# Mutating an antibody Fv against a Streptomyces acyl carrier protein

The target is an acyl carrier protein from Streptomyces: MATTASHLIEILSHKFDLGDHITPTTPFTDLDLDSLVLVELAVILSRTYGVPVDESELAEAGTVDEVVALLATKRTAAA

Starting Fv, numbered sequentially along each chain: VH: EVQLVESGGGLVQPGGSLRLSCAASGFTISDSAFSWVRQAPGKGLEWVSVIFTSGNTAYADSVKGRFTISRHNSKNTLYLQMNSLRAEDTAVYYCARLQAPREVWGQGTTVTVSS VL: DIVMTQSPSFLSASVGDRVTITCRASQGIDIYLAWYQQKPGKAPKLLIYAASHLGSGVPSRFSGSGSGTEFTLTISSLQPEDFATYYCQQLQDNSAFTFGQGTKLEIK

The predicted pose of the binder on its target:
């Protein structure tokens, strides 16, 4: 779980260049994420974790912490 | 718009069989995991069975070998085949889509097993 | 199977009270715990998933905490519509997604 959160923060900080102060509870609204970044993030996460994730689910989640929880539930469904 | 509707409950003798249906609308059942959950009169919730997106299944020990969960994509419907029914299987049976944060539950269908 | 034990089984409280319900797992379940609310004659409604995350449309007065074996559901200021039975469910063990026995919350 901590590894998943660290991986997401790495993606947001470095691939999308959104800053070095991101925490698991930092609101995505504080990061100026647009819908295109969220769509691209959804593709990355779907491929990386082998579960279907879309932009609207990421927007509704709103923080790294919530995305980790969402991914956990999706991995349970895929068992 | 998204809905699950159970049907097929009724009165049945011990040792009999019933097939419960759970019809989905507003979404495609192949992309989600589903559970059957039952509740005996005046009692708590009891998990019965799950079917995962992989097609793998699991069952509570109390129903294993007697109940079978299945998915029929062409009808967008889940089934619970219940064989060798016993009085203790008497309950309201719910189907549910396992999809946080937005789970979907049906209204339940009542199964009564009595002589 | 993982046994889920709730306490208390029965709770009487007044509107405006802070209410805490606990759930203990017989072995570690990480964060794979959900809380449900059920009113008489109705299907259960998801309140909390992954131990601490609100289900869609769930009021912010509900919160969950815990990991491993000990979990709590808290209602910060009880409303008339919160009188119901509450269940926890573990989703760690893919062979059986067991529920707690329930906690009935009544108006004092």
């Amino acid at each position: 779980m901590a590894t998943t959160a660290s991986h997401l923060i790495e993606i947001l900080s470095h691939k999308f260049d959104l800053g070095d102060h991101i925490t698991p509870t930092t609101p995505f609204t504080d990061l100026d994420l647009d819908s295109l970044v969220l769509v691209e993030l959804a593709v990355i996460l779907s491929r990386t974790y082998g579960v279907p994730v879309d932009e609207s689910e990421l927007a509704e989640a709103g923080t790294v912490d919530e995305v980790v929880a969402l991914l956990a539930t999706k991995r349970t469904a895929a068992a | 718009e998204v809905q699950l509707v159970e049907s097929g409950g009724g009165l049945v003798q011990p040792g009999g069989s019933l097939r419960l249906s759970c019809a989905a609308s507003g979404f495609t059942i192949s992309d989600s995991a589903f559970s059957w959950v039952r509740q005996a009169p005046g009692k708590g919730l009891e998990w019965v069975s799950v079917i995962f997106t992989s097609g793998n299944t699991a069952y509570a020990d109390s129903v294993k070998g007697r109940f079978t969960i299945s998915r029929h994509n062409s009808k967008n419907t889940l089934y619970l085949q219940m064989n060798s029914l016993r009085a203790e299987d008497t309950a309201v049976y719910y189907c549910a889509r396992l999809q946080a944060p937005r789970e979907v539950w049906g209204q339940g269908t009542t199964v009564t097993v009595s002589s | 199977d993982i046994v889920m034990t709730q306490s208390p089984s029965f709770l009487s409280a007044s509107v405006g009270d802070r209410v805490t319900i606990t759930c203990r797992a017989s072995q570690g379940i990480d964060i794979y715990l959900a809380w449900y609310q059920q009113k008489p004659g109705k299907a259960p409604k998801l309140l909390i998933y992954a131990a601490s995350h609100l289900g869609s449309g769930v009021p912010s007065r509900f919160s969950g905490s815990g990991s491993g074996t000990e979990f709590t559901l808290t209602i910060s200021s009880l409303q008339p519509e919160d009188f119901a039975t509450y269940y926890c469910q573990q989703l760690q063990d893919n062979s059986a997604f067991t529920f707690g026995q329930g906690t009935k919350l009544e108006i004092k």

All structures and outcomes here are model predictions, not laboratory measurements.

## Trial 1

VH S54V + VH L98I + VL Y49W comes out far behind the starting design in the prediction. Originally, VH S54 hydrogen-bonds to the backbone of target A79, VH L98 grazes target A77, and VL Y49 rests on target A69 and T73. The variant has no reliable placement, perhaps because valine lacks the hydroxyl or tryptophan crowds the helix.

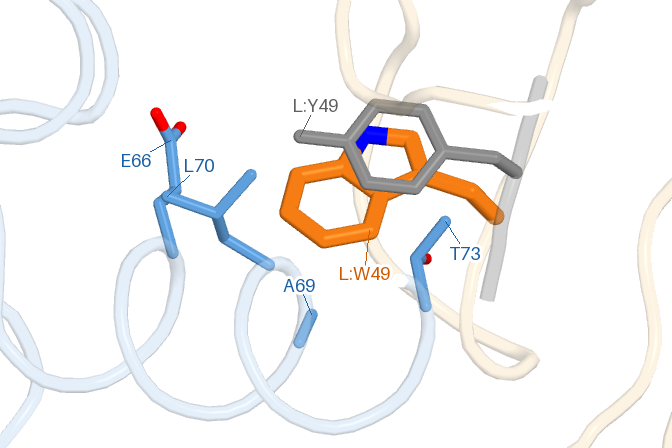
VL Y49W, with the old side chain gray, the new one orange, and target E66, A69, L70 and T73 blue. Each close-up shows one of several predicted models, with close polar atoms joined by dashes; the text goes by what most predictions agree on, which may be fewer bonds.

## Trial 2

VH S32Y + VH T53I + VL N94K outperforms the starting design in silico and becomes the incumbent. Where VL N94 lay against target A79, the longer lysine hydrogen-bonds to the backbone of target R75 and A78, and leans on that arginine despite their like charges. VH I53 keeps the main-chain bond to target A77 and trades threonine's additional hydrogen bond for packing. VH position 32 makes no stable contact either way.

Nearby, VH S54 and VH N56 lose their bonds to target A79, VH F52 exchanges target T76 for A78, and VH L98 picks up target T76. The lysine's bonds may drive the gain, but no mutation is tested separately.

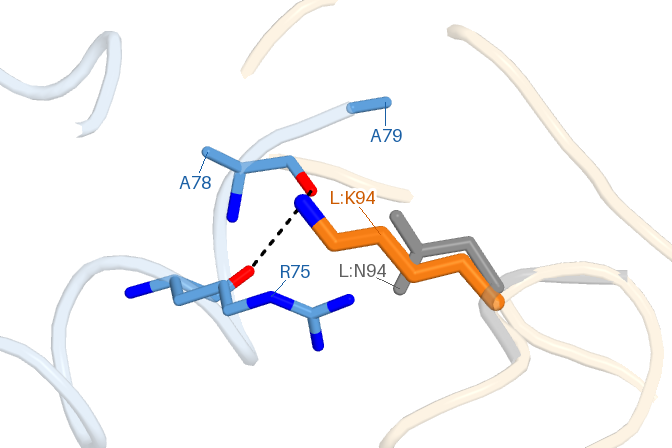
VL N94K with target R75, A78 and A79, the old binder overlaid on the new pose.

## Trial 3

With VH F52L + VH N56G + VL Y49W, the design falls far behind the incumbent in the prediction. VH F52 covers target A77, A78 and A79, VH N56 meets target A79, and VL Y49 sits on target A69. No dependable pose emerges, possibly because two smaller side chains leave the target's tail unsupported.

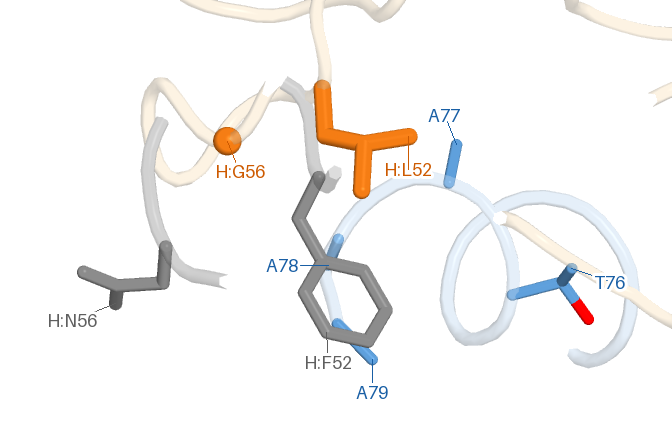
VH F52L + VH N56G beside target T76 through A79.

## Trial 4

VH S54G + VH N56T + VH R102K comes out ahead in the prediction and is carried forward. Glycine gives up a faint touch on target A79, while threonine lies against that residue as asparagine did. VH R102, salt-bridged to target E60 at the start, already lacks a stable contact, and lysine adds none. These contacts do not explain the gain.

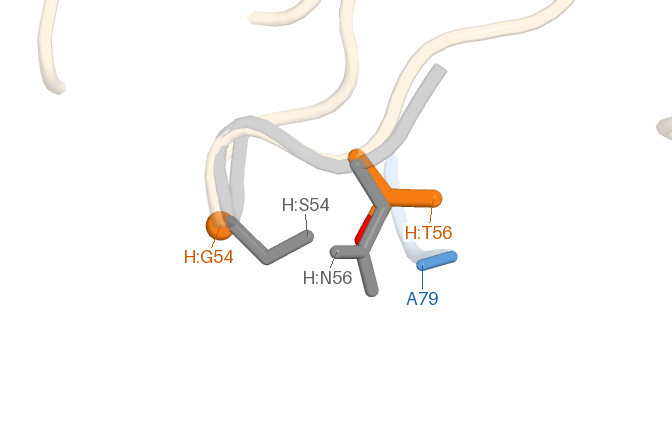
VH S54G + VH N56T near target A79.

## Trial 5

In silico, VH F52Y + VH I53W + VL F97L greatly underperforms the incumbent. Beforehand, VH F52 and VH I53 both press on target A77, and VL F97 brushes target T76. The variant cannot be placed with confidence; extra bulk at two adjacent VH positions may crowd the tail.

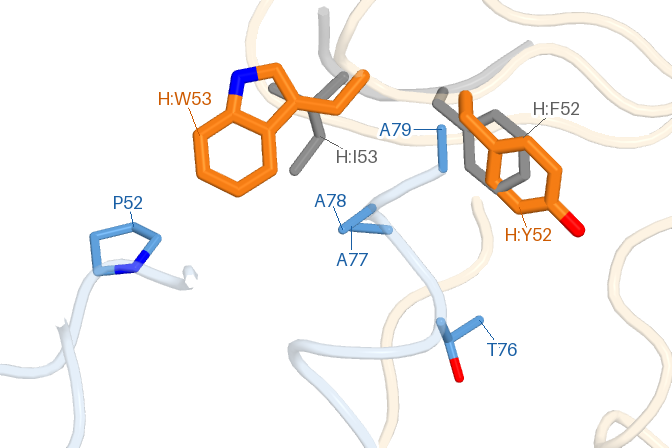
VH F52Y + VH I53W with target P52 and T76 through A79.

## Trial 6

The prediction puts VL Y49W + VL K94F + VL F97Y far behind. Phenylalanine cannot reproduce the bonds from VL K94 to target R75 and A78, and the rings facing target A69 and T76 both grow. The pose is uncertain, as in both earlier variants carrying VL Y49W, though accompanying mutations obscure its role each time.

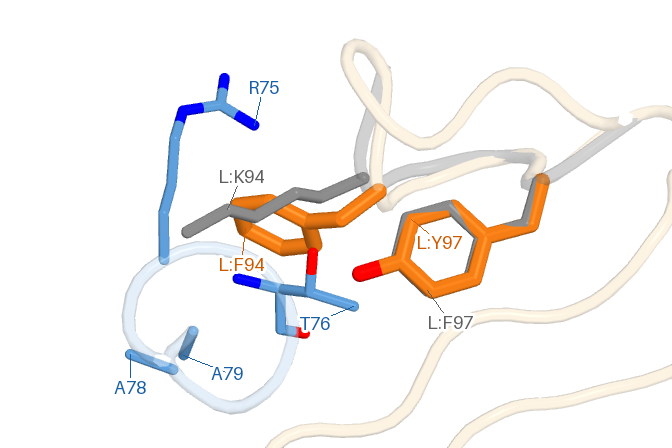
VL K94F + VL F97Y overlaid on the earlier pose, with target R75, T76, A78 and A79.

## Trial 7

VH F52L alone underperforms in silico by a wide margin. Leucine still reaches target A77, A78 and A79, so a change of partners does not explain the loss. A flat aromatic ring plausibly supports these small alanines and their backbone better than a branched side chain.

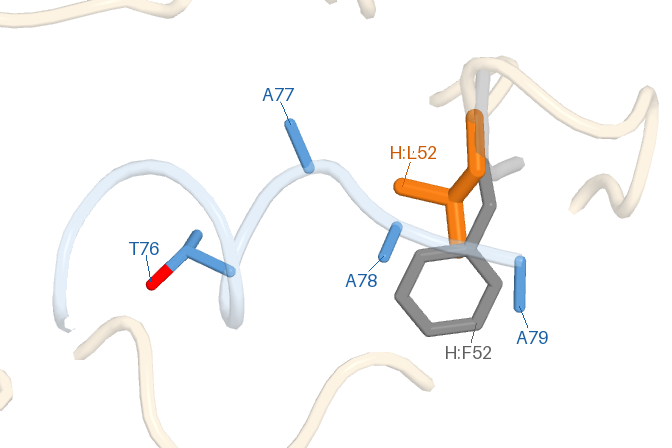
VH F52L against target T76 through A79.

## Trial 8

VH F52E lands far behind the incumbent in the prediction. The ring against the target's three terminal alanines gives way to a carboxylate, and no trustworthy pose remains. Their methyl groups probably offer nothing to repay the cost of burying a charge.

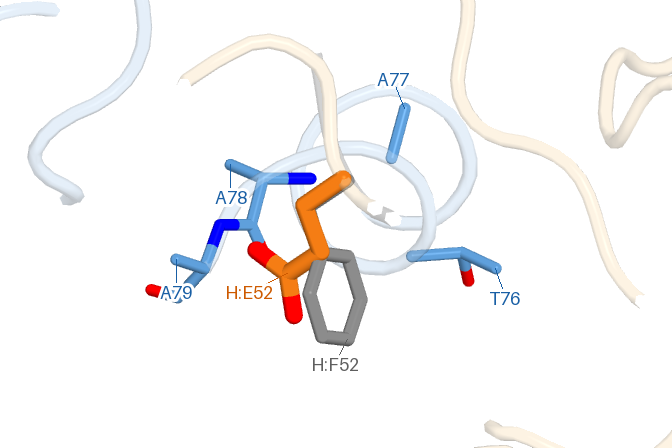
VH F52E superposed on the earlier pose, with target T76 through A79.

## Trial 9

VL Y49S + VL A50V + VL F97E heavily underperforms in silico. In the incumbent, VL Y49 and VL A50 share target A69, while VL F97 skims target T76. The new contacts are unresolved. Losing two rings, crowding the helix with valine or adding a charge could each contribute.

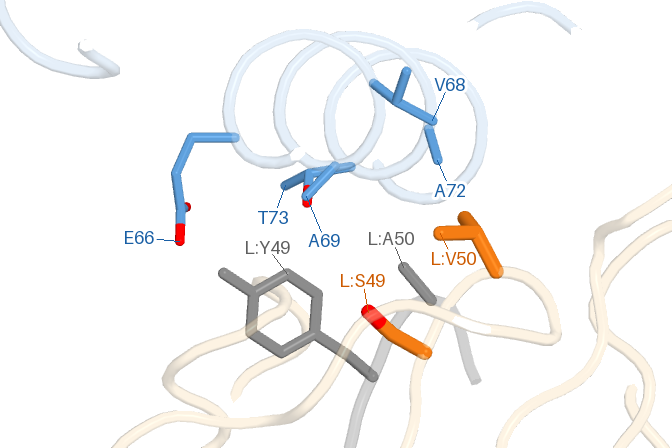
VL Y49S + VL A50V facing target E66, V68, A69, A72 and T73.

## Trial 10

VH Q99A comes out ahead in the prediction, giving a new incumbent. Glutamine has no lasting target contact, and alanine only grazes target T73. The gain belongs to this mutation, but so light a touch hardly explains it. A smaller side chain may let CDR-H3 settle better against the helix.

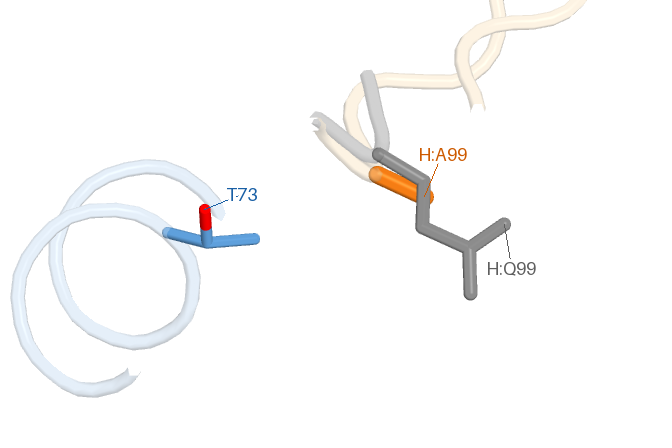
VH Q99A near target T73.

## Trial 11

The combination VH F52L + VL Y32L + VL F97M finishes far behind in the prediction. It removes rings from the target's tail (VH F52), target A72 and R75 (VL Y32), and target T76 (VL F97), leaving no credible pose. Given trial 7, VH F52L could suffice, so the VL mutations cannot be judged.

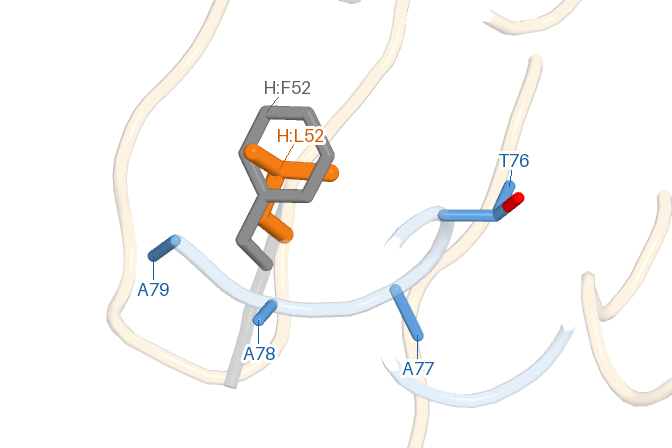
VH F52L alongside target T76 through A79.

## Trial 12

VH F52L + VL Y32F + VL H53D sharply underperforms the incumbent in silico. VL H53 hydrogen-bonds to target D65 and lies against target A69; the variant's placement is unreliable. Beyond the likely cost of VH F52L, aspartate may repel target D65, and the ring beside target R75 loses its hydroxyl.

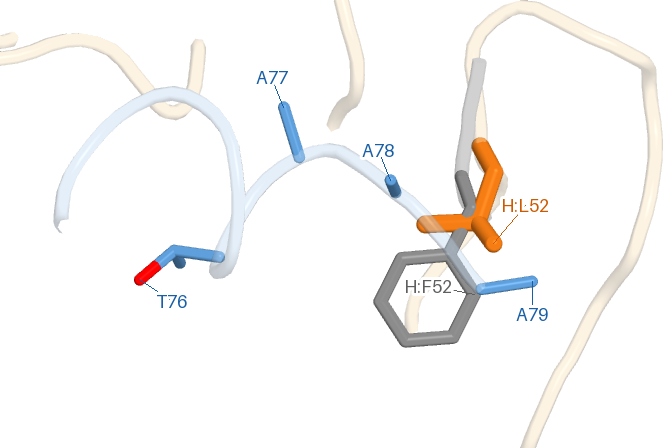
VH F52L overlaid on the earlier pose, with target T76 through A79.

## Trial 13

For VL I31V + VL Y32E + VL L91Y, the predicted result is far behind the incumbent. VL I31 just reaches target V68, VL Y32 covers target A72 and R75, and the VL L91 backbone bonds to target R75. No firm pose follows. Glutamate could attract the arginine, but probably cannot replace the ring's packing.

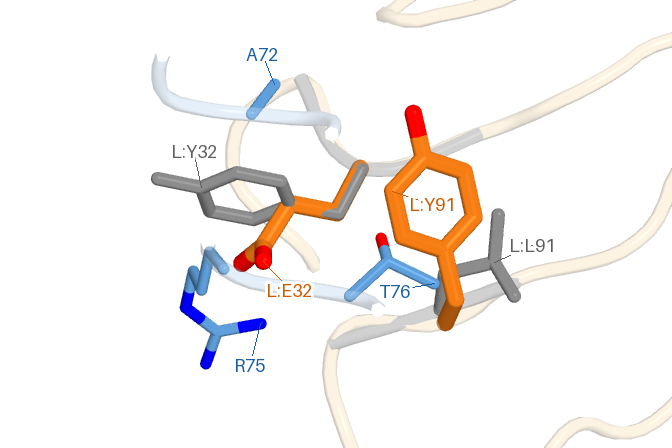
VL Y32E + VL L91Y superposed on the earlier pose, with target A72, R75 and T76.

## Trial 14

VH A58N + VL Q92Y + VL K94I underperforms severely in silico. VH A58 has no stable contact, whereas VL Q92 and VL K94 both hydrogen-bond to target R75. The variant's pose is unresolved, plausibly because replacing these two side chains dismantles much of that polar network.

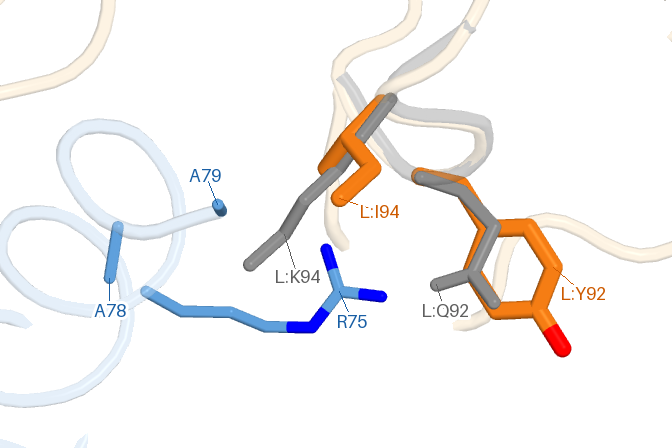
VL Q92Y + VL K94I overlaid on the earlier pose, with target R75, A78 and A79.

## Trial 15

On its own, VH L98I comes out behind in the prediction. Both isomers rest on target T76, and VL L91 gains contact there, but the VH A100 backbone loses its hydrogen bond to target T73. Isoleucine branches closer to the main chain, which may shift CDR-H3.

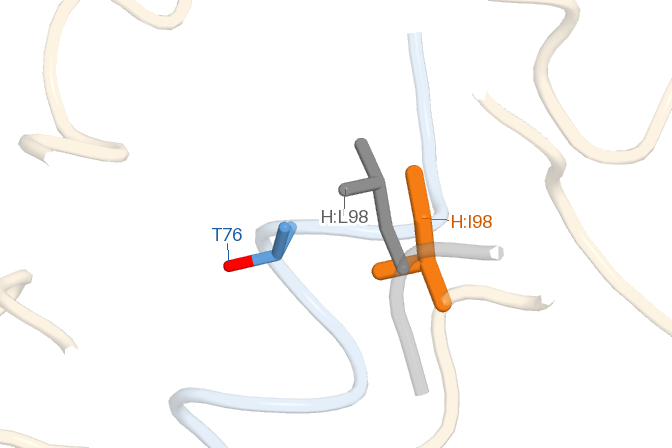
VH L98I beside target T76.

## Trial 16

VH F52Y + VH I53E + VH L98I trails far behind in the prediction. The original residues together cover target T76 through A79, and their replacements yield no convincing pose. VH L98I is already unfavorable alone; a hydroxyl and a charge beside the alanines may add to the cost.

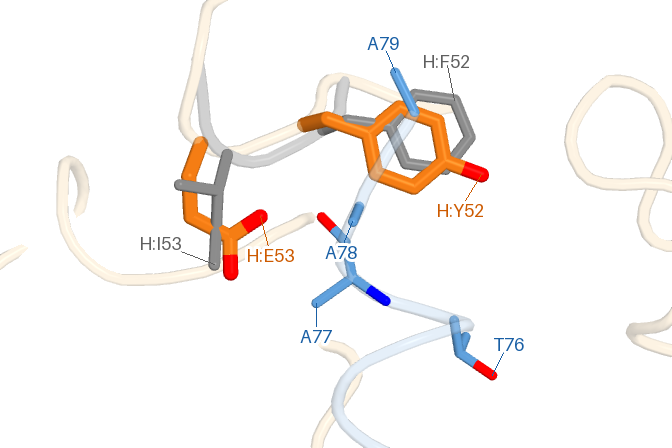
VH F52Y + VH I53E superposed on the earlier pose, with target T76 through A79.

## The resulting design

The best design is the incumbent from trial 10, far ahead of the start in the prediction and with a confidently modelled interface. It carries VH S32Y + VH T53I + VH S54G + VH N56T + VH Q99A + VH R102K + VL N94K.

Final sequence: VH: EVQLVESGGGLVQPGGSLRLSCAASGFTISDYAFSWVRQAPGKGLEWVSVIFIGGTTAYADSVKGRFTISRHNSKNTLYLQMNSLRAEDTAVYYCARLAAPKEVWGQGTTVTVSS VL: DIVMTQSPSFLSASVGDRVTITCRASQGIDIYLAWYQQKPGKAPKLLIYAASHLGSGVPSRFSGSGSGTEFTLTISSLQPEDFATYYCQQLQDKSAFTFGQGTKLEIK

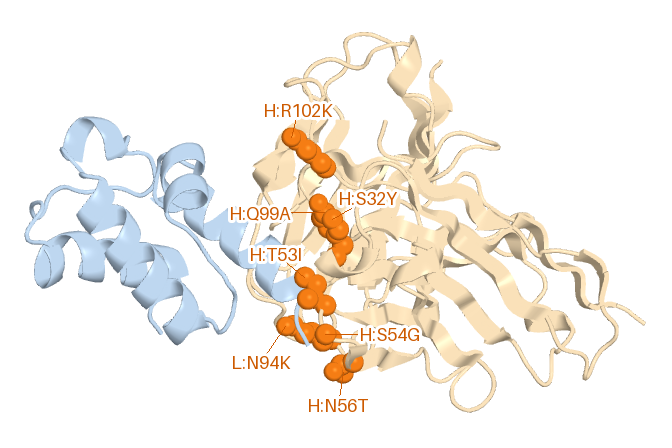
The final complex, with the target pale blue, the binder pale orange and side chains that differ from the start as orange spheres.

## What this target wants

The predictions favor a binder that grips the target's last helix and alanine tail. At the tail, the clearest preference is phenylalanine at VH 52, over leucine or glutamate. Uncharged VH A33, VH I53 and VH T56 pack around it, with a main-chain bond from VH I53 to target A77.

Along the helix, the favored design puts rings on small residues: VL Y49 on target A69, VL Y32 on target A72, and VL F97 on target T76. Hydrogen bonds link VL H53 to target D65, and VL Q92, VL K94 and the VL L91 backbone to target R75. These VL preferences are less certain because they rest on combined mutations.

In CDR-H3, single mutations favor leucine at VH 98 and alanine at VH 99, perhaps by positioning the VH A100 backbone to bond with target T73. The predictions argue against losing the VH F52 ring or putting isoleucine at VH 98 and, more tentatively, against tryptophan at VL 49, acids on the packing surfaces, and replacing the polar side chains around target R75.